Changing a minibinder against a fasciclin domain-containing protein

The target is a fasciclin domain-containing protein from Burkholderiales.

Target sequence: MSTFNKLAVQAGLADTLKAAAPHTVFAPSDDAFKAVPAKTLADLQANPAQLKEVLTYHIVAGSMKAEQVKNGNAKTLNGANVALSRAGSFVTVEEAMVEKADIVATNGVVHVVDRVLMPPKK

Starting binder: SEEELNKAIEEKAEELLLLYEDPEDARDEVYDIVSDEAGELLGVDVYSEETIFIIRNLTRTVLMYIRYLRKLNQ

Computed backbone of the complex, before any changes:
């Protein structure tokens, strides 16, 4: 999760995440970032606009606890949709599993996911 | 209801965990269960594009859940 926070600062999202309007963040674990090819991660870090597109795909407006997840699409700050699904207490976002849910943040909720979400190519 | 759907899916996942060594082999059975339960418990048209999308994604989530449970039991 610390990798996600560093990248968010690099992409200029710190103010967005501190804003008064609540957000739900699907934050990849640091281990999840290890599965991203090194060249892909380096290219994102060299390109803040592209990095912002990827990171905003992990953010949905509003406060959503795991038990409030509804099956279907949710619109991200990127503008593209992510598929949310729930089987009991097991929540997925696209092909990522929520590893740790309902982390209370100042302006919303954080769910730790086991994979980095990549927005669909334009 | 959504609650009844979640409960039915959890119970079925535990049964399928014991029947299939590779959860992907259960995909068709899981799809049928999810589709039937969604139609029955939510009263939705299972042939609509939106509902088919939900059924497909929920099927994937159930298979991921079964795989997760298997890892916990190792």
């Amino acid at each position: 999760m610390s990798t996600f926070n560093k990248l968010a600062v690099q992409a200029g999202l710190a103010d967005t995440l501190k804003a008064a309007a609540p957000h739900t963040v699907f934050a990849p674990s640091d281990d999840a970032f290890k599965a991203v090819p090194a060249k892909t991660l380096a290219d994102l870090q060299a390109n803040p606009a592209q990095l912002k597109e990827v990171l905003t795909y992990h953010i949905v407006a509003g406060s959503m606890k795991a038990e409030q997840v509804k099956n279907g699409n949710a619109k991200t700050l990127n503008g593209a949709n992510v598929a949310l699904s729930r089987a009991g207490s097991f929540v997925t976002v696209e092909e990522a599993m929520v590893e740790k849910a309902d982390i209370v943040a100042t302006n919303g909720v954080v769910h730790v996911v086991d994979r980095v979400l990549m927005p669909p190519k334009k | 209801s959504e609650e009844e759907l979640n409960k039915a899916i959890e119970e079925k996942a535990e049964e399928l965990l014991l029947l299939y060594e590779d959860p992907e082999d259960a995909r068709d059975e899981v799809y049928d269960i999810v589709s039937d339960e969604a139609g029955e418990l939510l009263g939705v048209d299972v042939y609509s594009e939106e509902t088919i999308f939900i059924i497909r994604n929920l099927t994937r989530t159930v298979l991921m859940y079964i795989r997760y449970l298997r890892k916990l039991n190792q």

Nothing here is measured in a lab: every structure and every outcome is a computer prediction.

1. Once Asn6 to Glu and Tyr65 to Met are introduced, the design becomes a far weaker binder in the prediction. In the parent sequence, meaning the best design so far, binder Asn6 in helix 1 rests against target Arg86, and binder Tyr65 in helix 3 against target Phe90. The variant cannot be placed reliably on the target, so its contacts are unknown, and neither replacement can be blamed alone. Both are dropped.

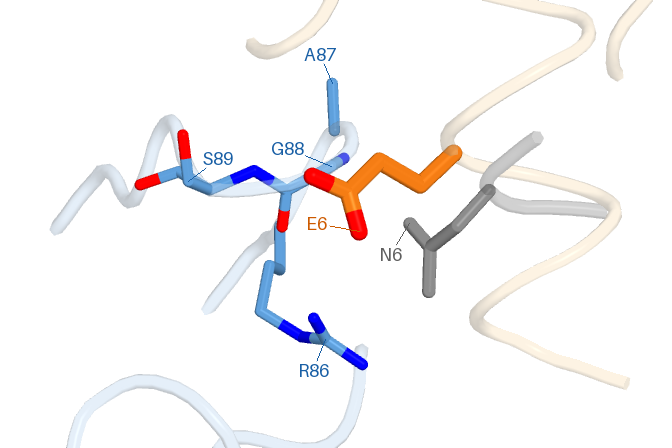
Binder Asn6 to Glu, with the variant laid onto the parent's pose, showing the old side chain in gray, the new one in orange and target Arg86, Ala87, Gly88 and Ser89 in blue. The close-ups each come from a single predicted structure, whose polar contacts are dashed; only those that persist from model to model count as bonds in the text.

2. With Ala26 to Gly, Phe53 to Ile and Tyr65 to Glu, the binder is expected to bind less avidly. Its Ala26, in helix 2, has no lasting contact, while its Phe53 lies against target Asn73 and Ala83. No dependable arrangement emerges for the variant. Losing two aromatic rings could matter, as could a helix loosened by glycine. The parent sequence stays.

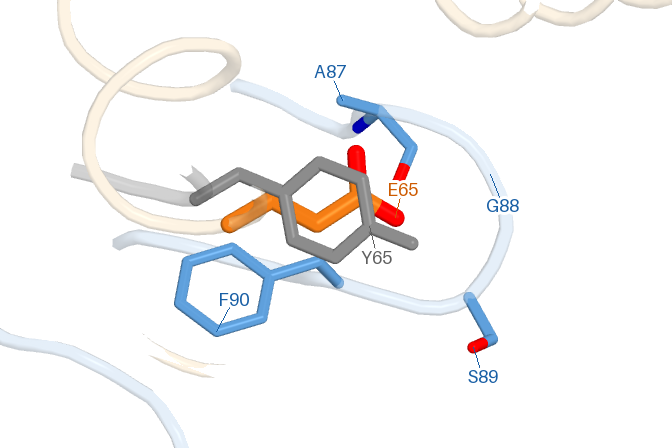
Binder Tyr65 to Glu, with target Ala87, Gly88, Ser89 and Phe90.

3. The Leu58 to Phe variant of the binder loses a great deal of predicted affinity. Binder Leu58, in helix 3, sits against target Asn71, and with phenylalanine there the binding position becomes uncertain. Because this step has a single replacement, it shows that the position matters. A rigid, bulky ring probably fits poorly beside this polar part of the target. Leucine is retained.

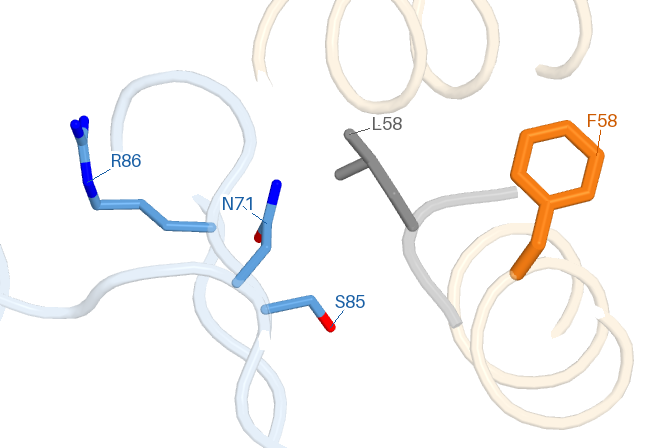
Binder Leu58 to Phe, with target Asn71, Ser85 and Arg86.

4. The model suggests that Glu10 to Asp, Phe53 to Tyr and Tyr65 to Glu leave affinity far lower than before. In the parent sequence, these binder positions meet target Gly88, the Asn73 and Ala83 pair, and Phe90, respectively. The variant yields no trustworthy contacts. A charge facing the target's Phe90 ring is a plausible liability shared with step 2, though neither step isolates it. Nothing is carried forward.

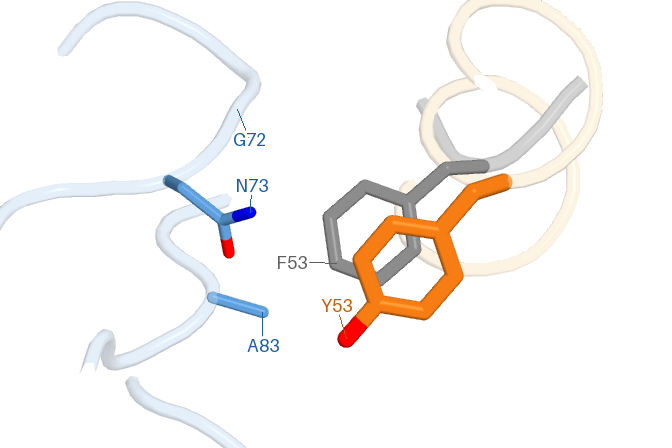
Binder Phe53 to Tyr, with the variant laid onto the parent's pose, beside target Gly72, Asn73 and Ala83.

5. The Glu2 to Asp variant is expected to show binding about on par with the parent sequence. Binder Glu2, at the start of helix 1, forms a hydrogen bond to target Asn71, whereas the shorter aspartate only grazes target Lys70 and Asn71. The bond therefore seems to contribute little, as is common for flexible side chains that can bond to water instead. The parent sequence keeps Glu2.

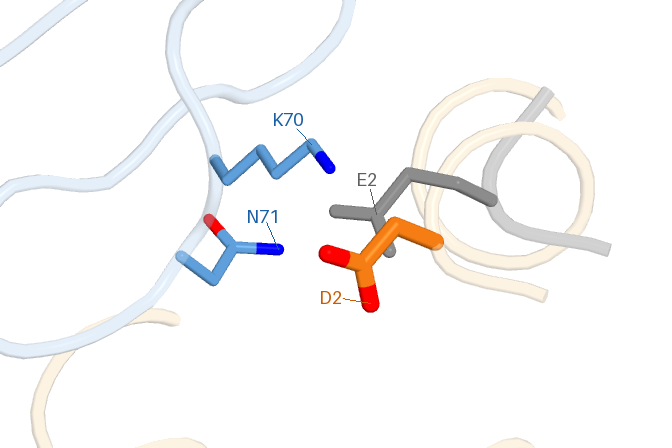
Binder Glu2 to Asp, with target Lys70 and Asn71.

6. Owing to Asn6 to Arg, the modelled complex weakens. Binder Asn6 is a compact, neutral neighbour for target Arg86, while arginine is long and carries the same positive charge. Crowding or repulsion could be responsible, but the variant's placement is too uncertain to tell. The replacement is discarded.

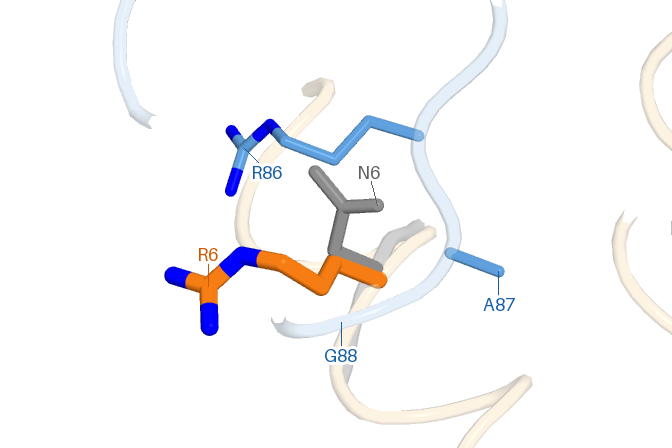
Binder Asn6 to Arg, with target Arg86, Ala87 and Gly88.

7. Once Thr61 to Ser is introduced, the design is predicted to become a weaker binder. Binder Thr61, in the middle of helix 3, nestles among target Ser85, Phe90 and Thr92 and hydrogen bonds to the last of these. Serine keeps the hydroxyl but lacks the methyl group, which suggests that the methyl supplies useful packing, although there is no reliable structure of the variant complex to confirm it. Threonine stays.

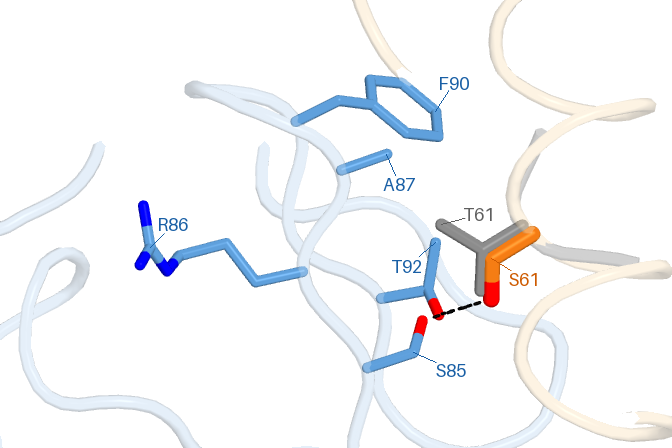
Binder Thr61 to Ser, with target Ser85, Arg86, Ala87, Phe90 and Thr92.

8. With Ile9 to Glu and Ile54 to Thr, the binder is computed to bind far less avidly. Its Ile9 only brushes target Ala87, while its Ile54 leans on the target loop at Asn71 and Gly72. Where the variant sits is unclear. Both replacements make a hydrophobic position more polar, which could harm either the interface or the packing between the binder's helices. Neither is kept.

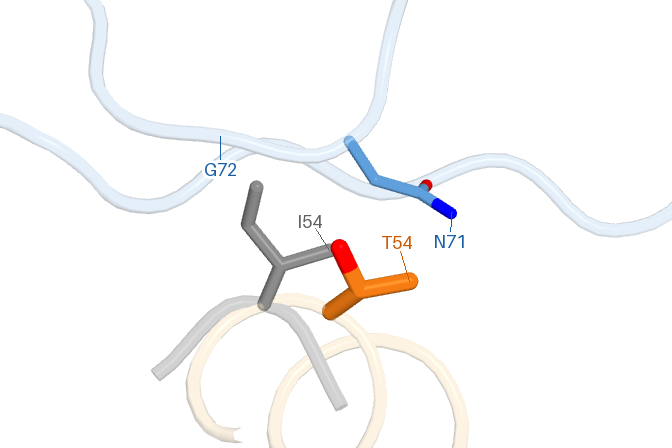
Binder Ile54 to Thr, with target Asn71 and Gly72.

9. The variant with Glu10 to Asp and Leu58 to Thr loses much of its predicted affinity. In the parent sequence, binder Glu10 touches target Gly88 and binder Leu58 touches target Asn71. Both new side chains are shorter and might not reach their partners, but without a credible binding position this remains a guess. The parent sequence is unchanged.

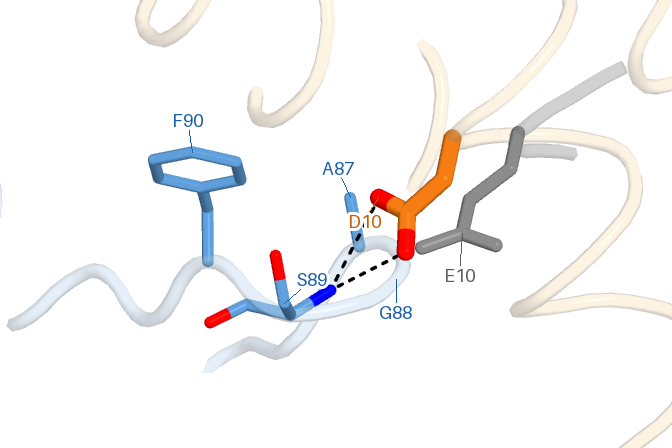
Binder Glu10 to Asp, with target Ala87, Gly88, Ser89 and Phe90.

10. The model suggests that Glu49 to Pro leaves affinity higher than before. Neither residue at binder position 49 has a consistent contact with the target, so direct contacts do not explain the gain. The position lies near the start of helix 3, where proline is often well tolerated and might steady the backbone. The Pro49 variant becomes the parent sequence.

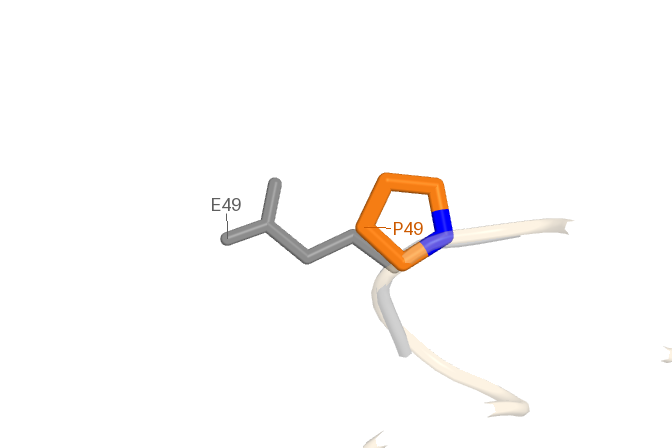
Binder Glu49 to Pro, with no target residue close enough to be drawn.

11. The variant with Glu2 to Asp, Glu3 to Gln and Tyr65 to Ser is expected to show far weaker binding than the parent sequence. Binder Asp2 gives up the hydrogen bond to target Asn71, and binder Gln3 loses the salt bridge that Glu3 makes with target Arg86. Binder Ser65 still touches target Phe90, but binder Asn6 loses the packing and hydrogen bond it now has with target Gly88. Since Glu2 to Asp is neutral in step 5, the other two replacements are the likelier causes. All three are dropped.

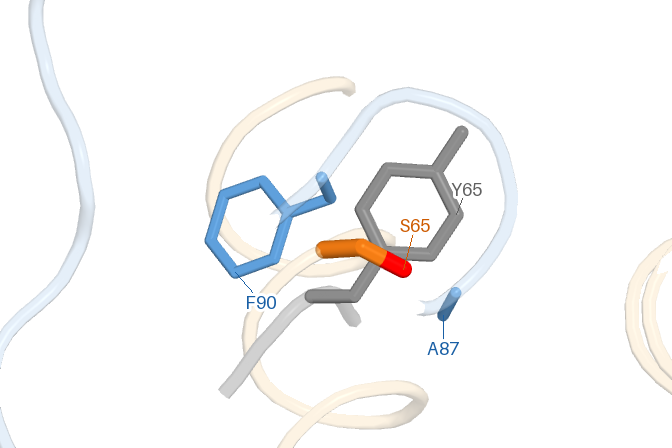
Binder Tyr65 to Ser, with target Ala87 and Phe90.

12. Owing to Asn6 to His and Tyr68 to Leu, the predicted complex weakens greatly. Binder His6 forms hydrogen bonds to the side chain and backbone of target Arg86, but lets go of target Gyl88's neighbourhood, losing both the packing and the backbone bond. Binder Leu68 reaches only target Phe90, where tyrosine also reaches Met97. New hydrogen bonds evidently need not make up for lost contacts, and either replacement could be at fault. The parent sequence stands.

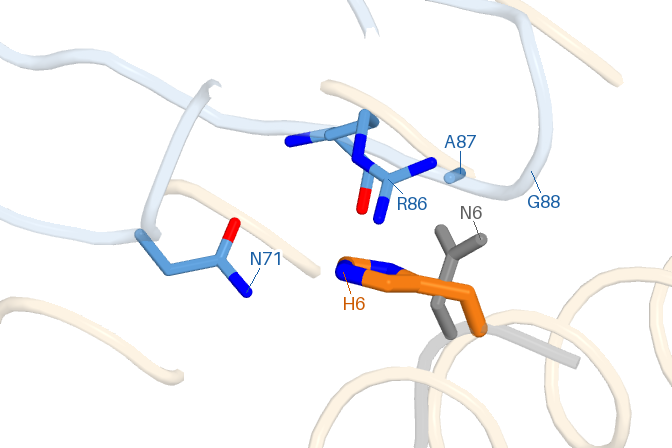
Binder Asn6 to His, with target Asn71, Arg86, Ala87 and Gly88.

13. Once Glu3 to Val, Leu58 to Ala and Tyr68 to Gln are introduced, the binder is modelled as far weaker. The original residues supply, in order, a salt bridge to target Arg86, contact with target Asn71, and a ring against target Phe90 and Met97. The variant finds no convincing position, so the cost cannot be divided among the three. None is adopted.

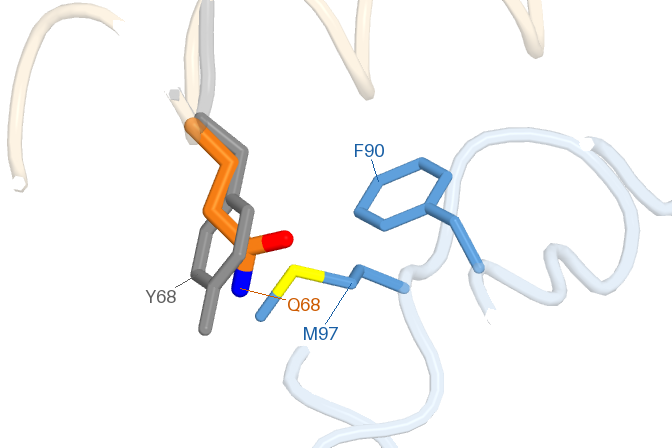
Binder Tyr68 to Gln, with the variant laid onto the parent's pose, beside target Phe90 and Met97.

14. With Ala13 to Ile and Leu63 to Val, the binder is predicted to bind more avidly. Binder Ile13 lightly touches target Ala87, where alanine has no regular contact, and binder position 63 stays off the interface. Binder Tyr65 also gains contact with target Ala87. The pair may adjust how helices 1 and 3 sit together, though their separate effects are unknown. Both enter the parent sequence alongside Pro49.

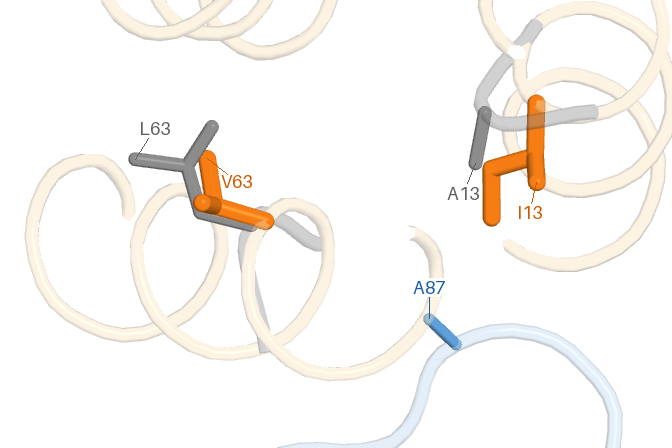
Binder Ala13 to Ile and Leu63 to Val, with target Ala87.

15. The variant with Glu2 to Gly and Met64 to Arg suffers a large loss of computed affinity. Binder Glu2 bonds to target Asn71, and binder Met64 lies across target Phe90 and Thr92. The variant's contacts cannot be read with confidence. A charge on that largely nonpolar patch seems the likelier problem, as the Glu2 bond looks dispensable in step 5, but glycine could also fray helix 1. Both replacements are set aside.

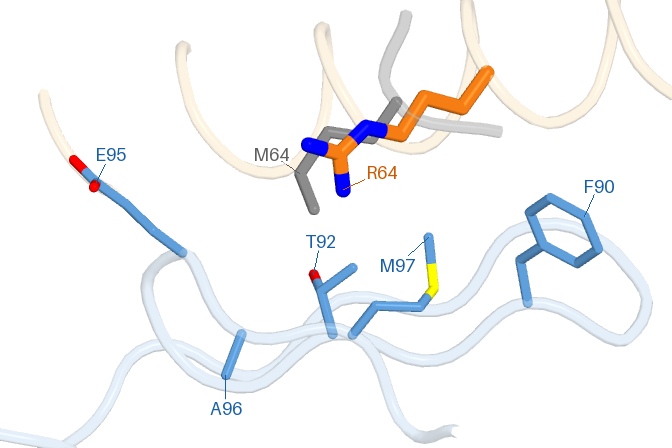
Binder Met64 to Arg, with target Phe90, Thr92, Glu95, Ala96 and Met97.

16. The model suggests that Ile13 to Ala, Leu17 to Tyr and Tyr65 to Ala leave affinity far lower than before. Binder positions 13 and 65 both lose target Ala87, though Ala65 still meets target Phe90, and binder position 17 has no stable contact either way. Elsewhere, binder Ile9 settles on target Ala87 and binder Glu10 bonds to the backbone of target Ser89. Binder Asn6 trades its side-chain bond and packing at target Gly88 for a bond between backbones, and binder Phe53 leaves target Ala83. These mixed changes point to no single cause, though partly undoing step 14 may contribute. The parent sequence is retained.

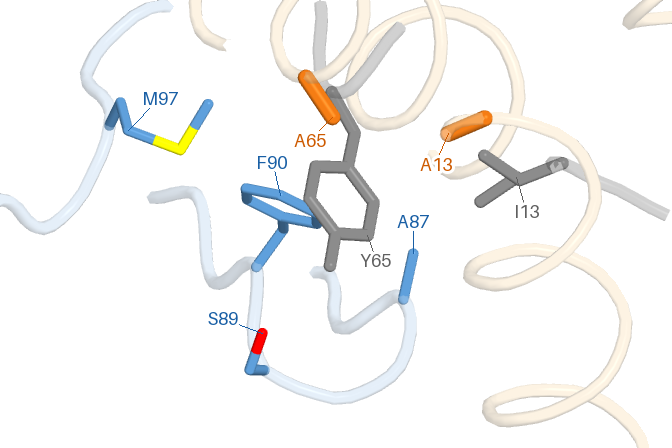
Binder Tyr65 to Ala and Ile13 to Ala, with target Ala87, Ser89, Phe90 and Met97.

17. The variant with Phe53 to Tyr, Leu58 to Gln and Tyr65 to Ala is expected to show stronger binding than the parent sequence. Binder Tyr53 gives up target Ala83 but adds a hydrogen bond to target Asn73. Binder Gln58 still rests on target Asn71, and now bonds through its backbone to target Ser85 and through its side chain to the backbone of target Arg86. A flexible amide plausibly suits this polar strand better than the phenylalanine, threonine or alanine tried earlier. Binder Ala65 keeps target Phe90 and releases Ala87. Binder Ile9 gains target Ala87 and Gly88, and binder Glu10 shifts from target Gly88 to the Ser89 backbone, while binder Glu2 and Ile54 lose target Asn71 and Gly72, respectively. Tyr53 and Ala65 each appear in an earlier losing variant, so context seems to matter, and no one replacement earns the credit. All three are kept.

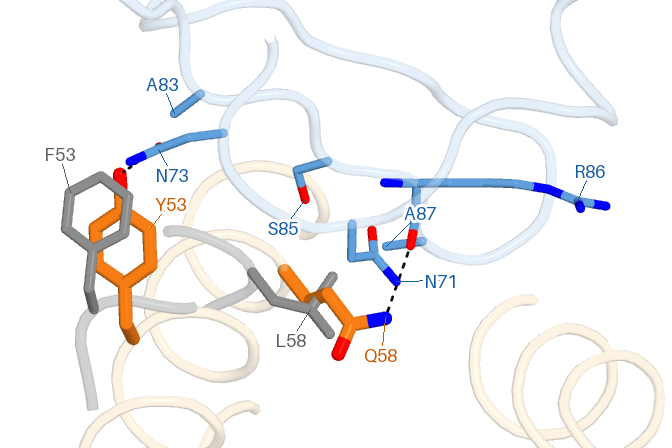
Binder Leu58 to Gln and Phe53 to Tyr, with target Asn71, Asn73, Ala83, Ser85, Arg86 and Ala87.

The best design overall comes from step 17 and is predicted to bind far better than the start, with a confidently modelled interface. It carries Ala13 to Ile, Glu49 to Pro, Phe53 to Tyr, Leu58 to Gln, Leu63 to Val and Tyr65 to Ala.

Final binder: SEEELNKAIEEKIEELLLLYEDPEDARDEVYDIVSDEAGELLGVDVYSPETIYIIRNQTRTVVMAIRYLRKLNQ

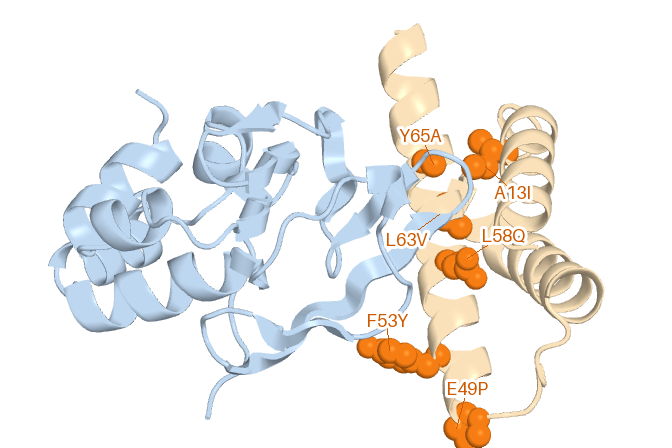
The whole final complex, with the target in pale blue, the binder in pale orange and the side chains that differ from the start as orange spheres.

The predictions favor a binder that surrounds target Phe90 with nonpolar surface, supplied here by binder Ile13, Thr61, Ala65, Tyr68 and Leu69. Next to these, binder Met64 spreads over target Thr92, Glu95, Ala96 and Met97. Binder position 61 does better with threonine than serine, probably because it offers a methyl for packing as well as a hydroxyl for target Ser85 and Thr92.

Around this centre, the favored design matches the target's polar groups. Binder Tyr53 bonds to target Asn73, binder Gln58 to target Ser85 and Arg86, and binder Arg60 pairs with target Glu95. From helix 1, binder Asn6, Ile9 and Glu10 hold the target stretch from Ala87 to Ser89. Positions off the interface deserve attention too, as binder Pro49 shows.

The predictions disfavor phenylalanine at binder position 58 and arginine at 6, each tested alone. On the weaker evidence of combined replacements, they also argue against charges at binder positions 64 and 65, polar residues at 9 and 54, short side chains at 58, and removing the ring at 68.